How can a small protein grip an exposed β-strand and its adjoining loop, where backbone groups seek hydrogen bonds and greasy side chains lie among charged ones? That is the problem this HTH MarR-type domain-containing protein poses to an 89-residue minibinder. All structures and effects on binding described here come from computer prediction, with none measured at the bench.

Target sequence: MGYSDDAVEIRARGWRTLAALHGALESALEQALQREHGLSVVEFTVLDALSRQTDRHMRMAQLARAAALSSSATTRLVTRLEERGLLARFLCADDRRGIYTELTDEGRRLLVGATPTHDATLEEALAGAAQIPELRPLVEVLSRPPGNQPAKP

Starting binder: SPERVLVEFPVPLEVNGRHYEGKARISERGGRYIVRIYLSSALRRDPPSSREPTKPVEVVHGPYRLRYRVVYSEDGDPRIRAEVERLDQ

Modelled complex:
């Protein structure tokens, strides 16, 4: 099946729909996390990524990839979180040395407290988006269980 | 085995010709000492003027003597080389 001008327009419209949904969700999350916990969405993402590690630390390069940030943006973000006592950076004296970022106990507690806010806000924002006809199909895709994929995982 | 923190104390740290205040943490795991030096401020990523290991620093805190220096990998990444001695043993 070849491409047509209509096919390109359909994909461009799909992109605009995705951008609108993302903007609505991120705006709601940003507002709730800032108001209730003093966190940006990207700060929450970093804390959450670290919490999912067995040892609760990552090398800086790993963290930048997990947060989808440049090296410099990651450094600035980590610095702000360190100043709040939520993260710590360290050099370790062993053969696998390098700079690591660690989730502190205070960071873990903040994340645990913020996760219900994040999850409830996300669900509420998705429910609101589902009432907009242009966004509803995409919201429904996000609600599908991941196990409905073809035999290839 | 779990890591057990023994002591934390401030130490000076020089990386890429810049001076930082660090916090050394000495821990124990499986009968071995683990040394971590936490940074008080962002580590700047400038090319080093020299990749020579820094002058060794020695700090005594309580029963512990910590001796450490910064060394650099071929890629210029800073690393810590450290030794811990228990003075009351």
């Amino acid at each position: 099946m070849g491409y047509s001008d209509d096919a390109v327009e359909i994909r461009a419209r799909g992109w605009r729909t995705l951008a609108a949904l993302h903007g609505a969700l991120e705006s709601a999350l940003e507002q709730a996390l800032q108001r209730e916990h003093g966190l940006s969405v990207v700060e929450f993402t970093v804390l959450d990524a670290l919490s999912r590690q067995t040892d609760r630390h990552m090398r800086m390069a790993q963290l930048a990839r997990a947060a989808a940030l440049s090296s410099s943006a990651t450094t600035r973000l980590v610095t702000r979180l360190e100043e709040r006592g939520l993260l710590a950076r360290f050099l370790c004296a062993d053969d696998r040395r390098g700079i690591y970022t660690e989730l502190t106990d205070e960071g873990r507690r903040l994340l645990v407290g913020a996760t219900p806010t994040h999850d409830a806000t996300l669900e509420e924002a998705l429910a609101g988006a589902a009432q907009i006809p242009e966004l509803r199909p995409l919201v429904e895709v996000l609600s599908r269980p991941p196990g409905n994929q073809p035999a290839k995982p | 085995s779990p890591e057990r923190v023994l002591v934390e104390f401030p130490v000076p740290l020089e990386v890429n010709g810049r001076h930082y205040e660090g916090k050394a943490r000495i821990s124990e795991r499986g009968g071995r000492y683990i040394v971590r030096i936490y940074l008080s401020s962002a580590l700047r990523r400038d090319p080093p003027s020299s990749r020579e290991p820094t002058k060794p620093v020695e700090v005594v805190h309580g029963p512990y003597r910590l001796r450490y220096r910064v060394v650099y990998s071929e890629d210029g990444d800073p690393r810590i080389r450290a030794e811990v001695e228990r003075l009351d043993q």

Each trial makes several swaps in the reference, the best design so far, which at first is the starting binder. Swapped residues always belong to the binder.

## Trial 1: Y38→K, L39→Y

Q: Binder Y38 rests against target A88, F90 and E102, hydrogen-bonding to the last, while L39 pairs backbones with target R89. Is the Y38→K, L39→Y variant predicted to bind more strongly?

A: No, it is predicted to bind more weakly, and the reference stays. The variant has no reliable placement on the target. Losing the ring at 38 may matter, but the swaps cannot be separated.

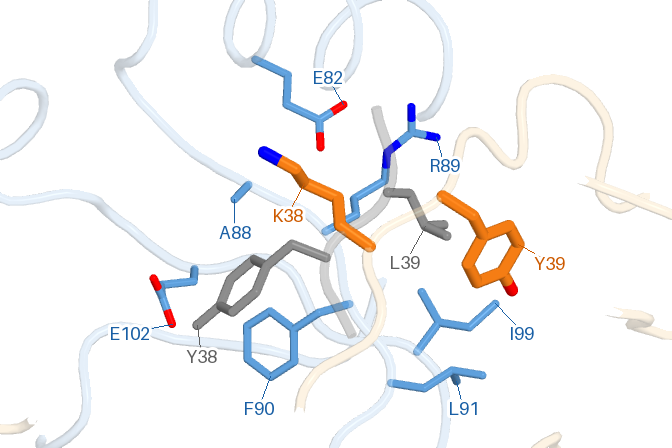
Y38→K and L39→Y near target R89, F90 and E102, with old side chains gray, new ones orange and target residues blue. Throughout, dashed lines are the polar contacts of just the one model drawn; the text goes by what most predictions agree on, which may be fewer bonds.

## Trial 2: R36→V, I80→Q

Q: Binder R36 lies on target F90 and C92 and salt-bridges target E102, while I80 contacts target L91 and A93. What's the likely effect of R36→V with I80→Q?

A: Likely a large loss in predicted binding, with no clear docking position. Valine cannot form a salt bridge and glutamine brings polarity to a greasy patch, so either could contribute.

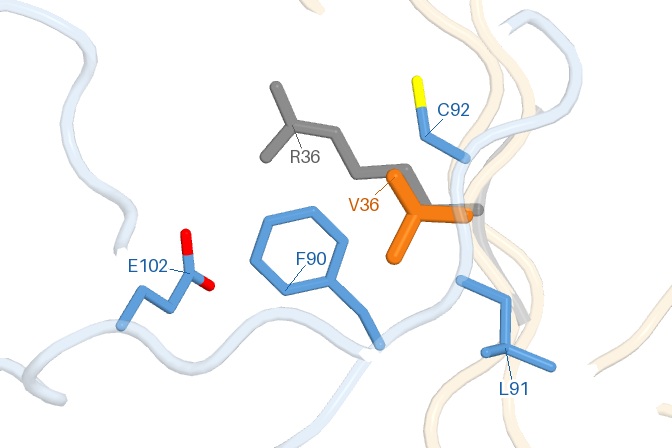
R36→V beside target F90, C92 and E102.

## Trial 3: Y38→N, R79→K, A82→W

Q: Binder Y38 covers target A88, F90 and E102, R79 presses against the like-charged target R97, and A82 grazes target A93. Are Y38→N, R79→K and A82→W together a gain or a loss?

A: Seemingly a heavy loss, by prediction. The bound arrangement is uncertain, so contacts cannot say why, though asparagine may be too small to replace the ring.

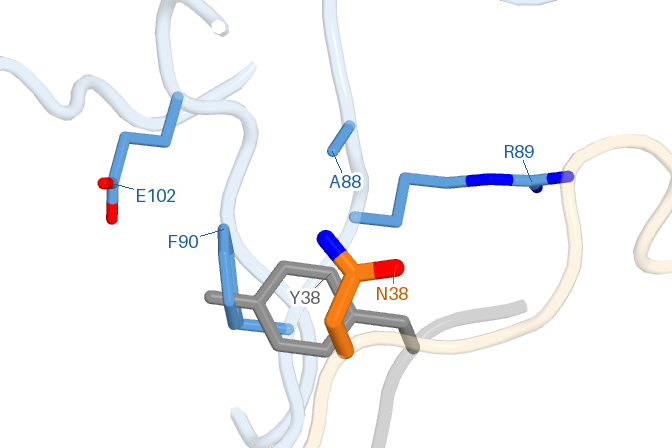
Y38→N beside target A88, F90 and E102.

## Trial 4: R36→P, Y38→H, I80→W

Q: Binder R36 and Y38 share target F90 and E102, and I80 meets target L91 and A93. How does the R36→P, Y38→H, I80→W variant compare with the reference?

A: It is expected to bind far more weakly, and it finds no convincing fit. Proline lacks a backbone NH and tends to distort strands, which is one plausible cause among several.

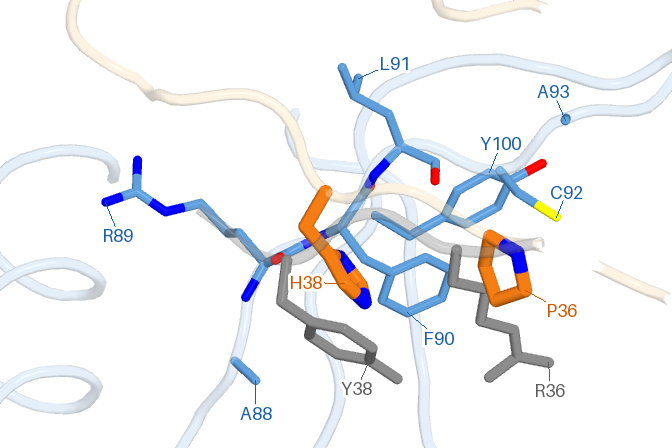
Y38→H and R36→P, overlaid on the reference's pose, near target A88, F90 and C92.

## Trial 5: D77→E, I80→L

Q: Binder D77 has no lasting contact with the target, while I80 sits on target L91 and A93. What do D77→E and I80→L do to the interaction?

A: They greatly tighten the modelled interaction, and this variant becomes the reference. L80 keeps both partners and adds target C92, while E77 brushes target R97 and G98. Binder L39 gains target F90, and binder L43 leaves target I99. Leucine branches farther from the backbone than isoleucine and may fit this patch better, although glutamate's longer reach could also help.

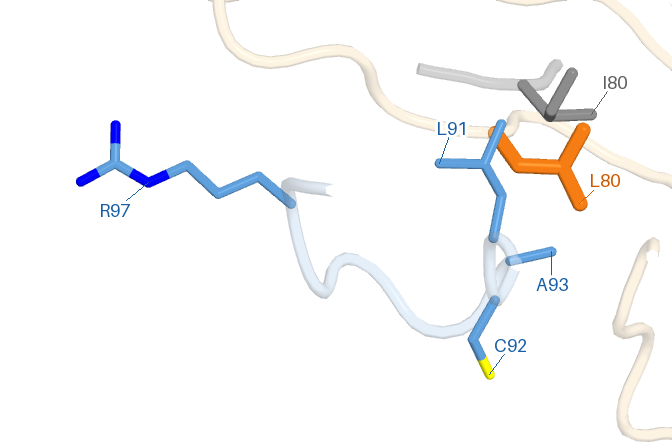
I80→L beside target L91, C92 and A93.

## Trial 6: P78→V, L80→F, A82→G

Q: Binder P78 touches target L91 and G98, pairing backbones with the latter. L80 spans target L91 to A93, and A82 skims target A93. Is the P78→V, L80→F, A82→G variant predicted to bind more strongly?

A: No, it is predicted to bind far more weakly, with its position unresolved. Removing proline and adding glycine may loosen the binder strand, or phenylalanine may crowd the patch.

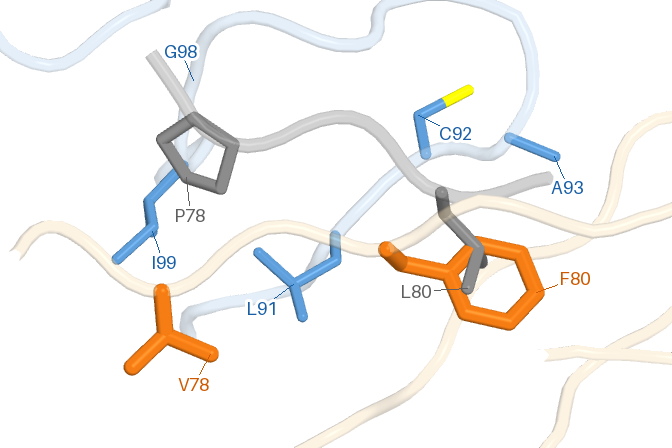
L80→F and P78→V near target L91, A93 and G98.

## Trial 7: R25→D, L39→E

Q: Binder R25 salt-bridges target E102, while L39 bonds to the backbone of target R89 and leans on target F90. What's the likely effect of R25→D with L39→E?

A: Likely a steep fall in computed binding. D25 holds no steady contact, and E39 only grazes target R89. Binder L43 picks up target R89 to L91, but binder R36 loses its bridge to target E102, and binder P78 its bond to target G98. Placing an acid near E102 and another beside F90 plausibly unsettles the interface.

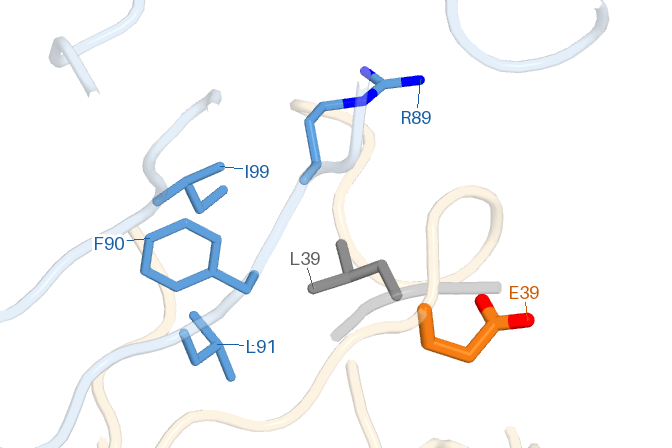
L39→E among target R89, F90, L91 and I99.

## Trial 8: Y38→K, L39→K

Q: Binder Y38 engages target A88, F90 and E102, and L39 engages target R89 and F90. Is Y38→K with L39→K a gain or a loss?

A: Seemingly a large loss in predicted binding. No dependable complex emerges. Lysine could in principle pair with target E102, but two flexible cations probably replace the nonpolar packing poorly.

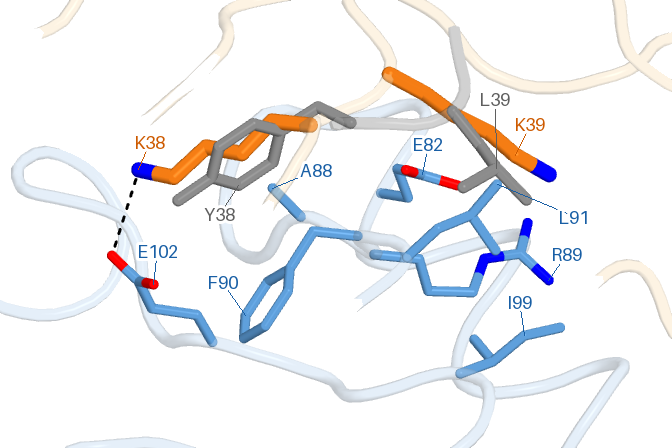
Y38→K and L39→K near target R89, F90 and E102.

## Trial 9: Y38→W, L80→N, R81→N

Q: Binder Y38 lies on target F90 and hydrogen-bonds to target E102, L80 covers target L91 to A93, and R81 has no steady partner. How does the Y38→W, L80→N, R81→N variant compare with the reference?

A: It is modelled as binding much more weakly, without a trustworthy placement. Tryptophan is aromatic but lacks tyrosine's hydroxyl, and asparagine is roughly leucine-shaped but polar. Either mismatch might be responsible.

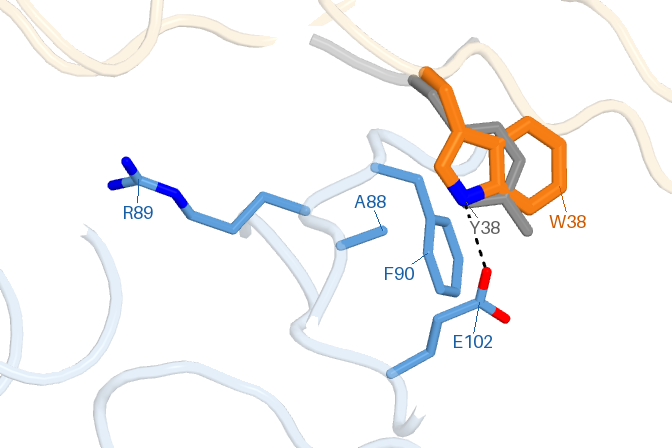
Y38→W beside target A88, F90 and E102.

## Trial 10: R36→I, Y38→V

Q: Binder R36 and Y38 both rest on target F90 and make polar bonds to target E102. What do R36→I and Y38→V do to the interaction?

A: They sharply loosen the predicted interaction. I36 retains target F90 and C92, V38 reaches only F90, and binder L39 slips off that ring. Both new residues suit strands, yet neither bonds to E102, suggesting that greasy contact alone is insufficient here.

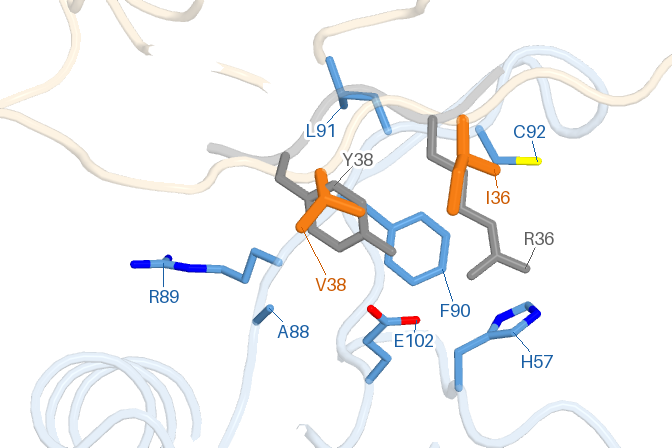
R36→I and Y38→V near target F90, C92 and E102.

## Trial 11: R25→I, R36→G, I37→K

Q: Binder R25 and R36 each salt-bridge target E102, and I37 pairs backbones with target L91. Is the R25→I, R36→G, I37→K variant predicted to bind more strongly?

A: No, far weaker binding is predicted, and the docking is uncertain. Neither salt bridge remains possible, and glycine's flexibility may also undermine strand pairing.

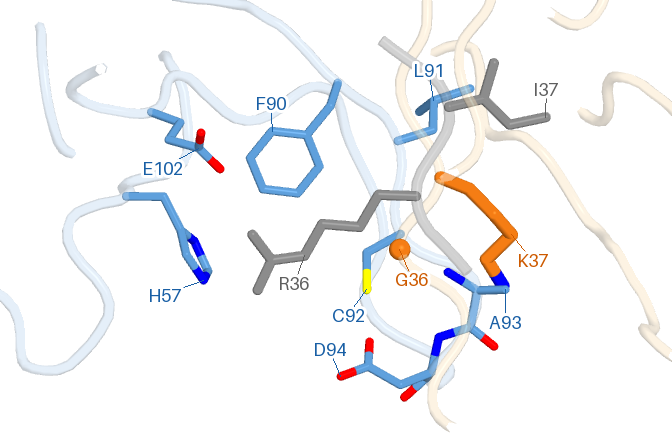
R36→G and I37→K, overlaid on the reference's pose, near target F90, L91 and E102.

## Trial 12: V35→W, E77→K

Q: Binder V35 makes a backbone hydrogen bond with target A93, and E77 lightly touches target R97 and G98. What's the likely effect of V35→W with E77→K?

A: Likely a major loss in modelled binding. W35 keeps the backbone bond, K77 has no stable contact, and binder L39 and R79 gain target L91 and R96, respectively. These contacts do not explain the drop, though lysine may be repelled by the target loop's arginines.

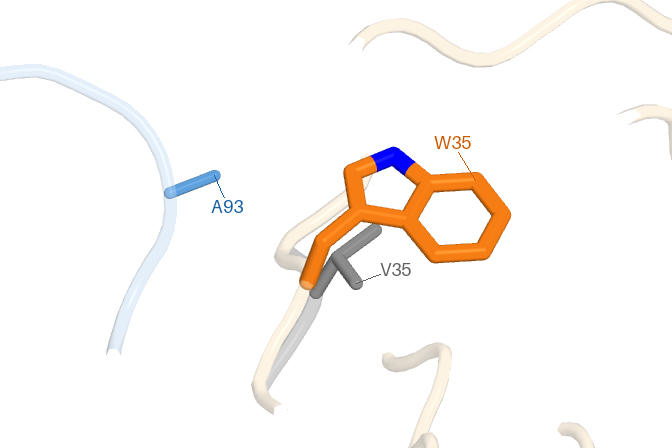
V35→W beside target A93.

## Trial 13: I37→Y, Y38→M

Q: Binder I37 bonds to the backbone of target L91, and Y38 contacts target A88, F90 and E102. Is I37→Y with Y38→M a gain or a loss?

A: The prediction points to a large loss. Y37 preserves the backbone bond, and M38 touches target F90 and E102 but gives up A88 and the hydrogen bond. Binder R44 gains a salt bridge to target E82 while pressing against the like-charged target R89, and binder P78 loses its bond to target G98. The missing hydrogen bonds may outweigh the gain.

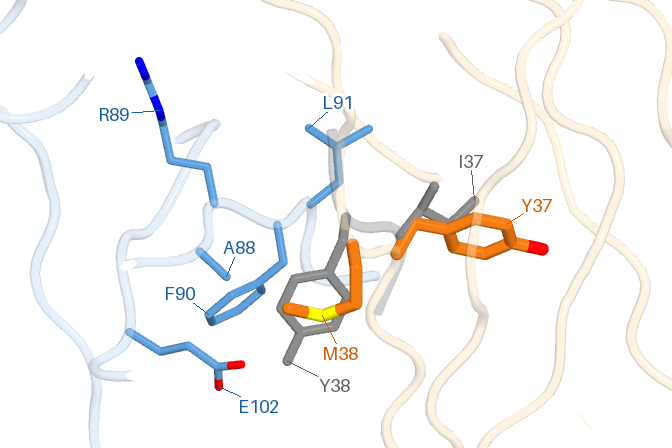
Y38→M and I37→Y near target F90, L91 and E102.

## Trial 14: R36→P, I37→V, L80→Y

Q: Binder R36 meets target F90, C92 and E102, I37 pairs with target L91, and L80 lies along target L91 to A93. How does the R36→P, I37→V, L80→Y variant compare with the reference?

A: It is computed to bind far more weakly, with no credible bound arrangement. Proline removes the charge and may kink the strand, while tyrosine may be too bulky at 80.

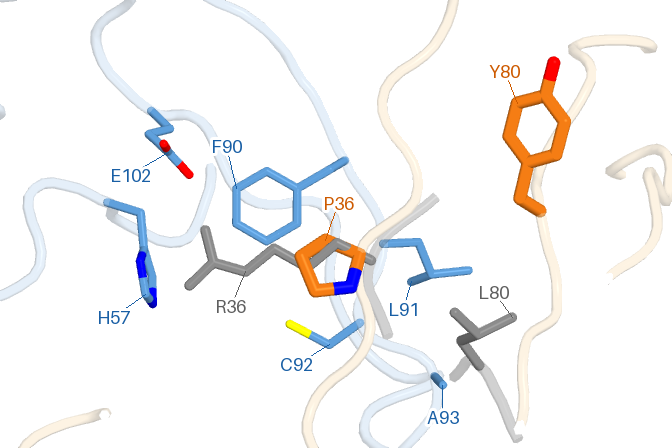
R36→P and L80→Y near target F90, L91, C92 and E102.

## Trial 15: R44→A, P47→I, S73→D

Q: Binder R44 and P47 sit in a helix without steady target contacts, and S73 just reaches target R97. What do R44→A, P47→I and S73→D do to the interaction?

A: They tighten the predicted interaction, and all three are kept. D73 salt-bridges target R97, A44 nestles against target R89, and I47 skims target L91 and I99. Binder L39 and P48 also gain target I99, and binder S41 hydrogen-bonds to target E82. Better charge matching and a closer-fitting helix may both contribute.

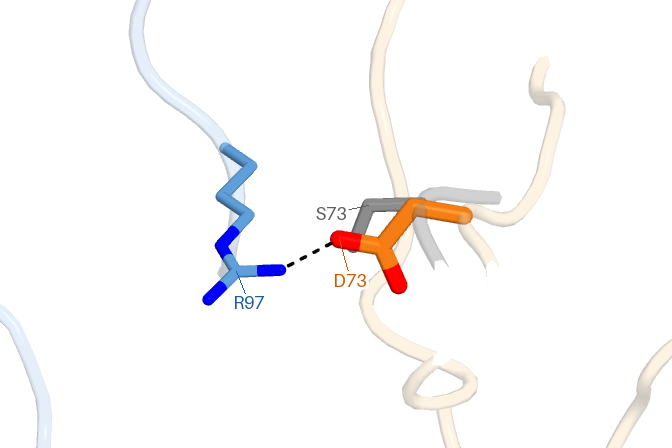
S73→D beside target R97.

## What this target wants

The best design comes from trial 15 and carries R44→A, P47→I, S73→D, D77→E and I80→L. It is predicted to bind far better than the start, with a confidently modelled interface.

Final binder: SPERVLVEFPVPLEVNGRHYEGKARISERGGRYIVRIYLSSALARDIPSSREPTKPVEVVHGPYRLRYRVVYDEDGEPRLRAEVERLDQ

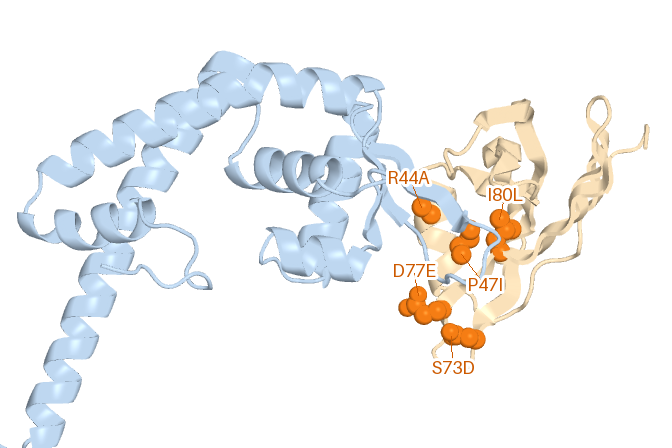
The final complex, with the target pale blue, the binder pale orange and side chains that differ from the start as orange spheres.

The predictions favor a foundation of backbone pairing: binder 35, 37 and 39 with target A93, L91 and R89, respectively, and binder P78 with target G98. On that foundation, they favor arginine at binder 36 and tyrosine at 38, each combining contact with target F90 and a polar bond to target E102. Leucine suits binder 39, against target F90 and I99, and binder 80, against target L91 to A93.

Around this core, they favor acids facing the target's arginines. In the final model, binder D73 and D75 salt-bridge target R97, and binder E77 bridges target R59. A small, neutral side chain at binder 44 appears to suit target R89.

They disfavor variants that replace binder R36 or Y38, put a charge at 39, reverse the charge at 25 or 77, place a polar or aromatic residue at 80, or add proline or glycine to the contacting strands. Because every trial combines swaps, each single-position preference remains an inference.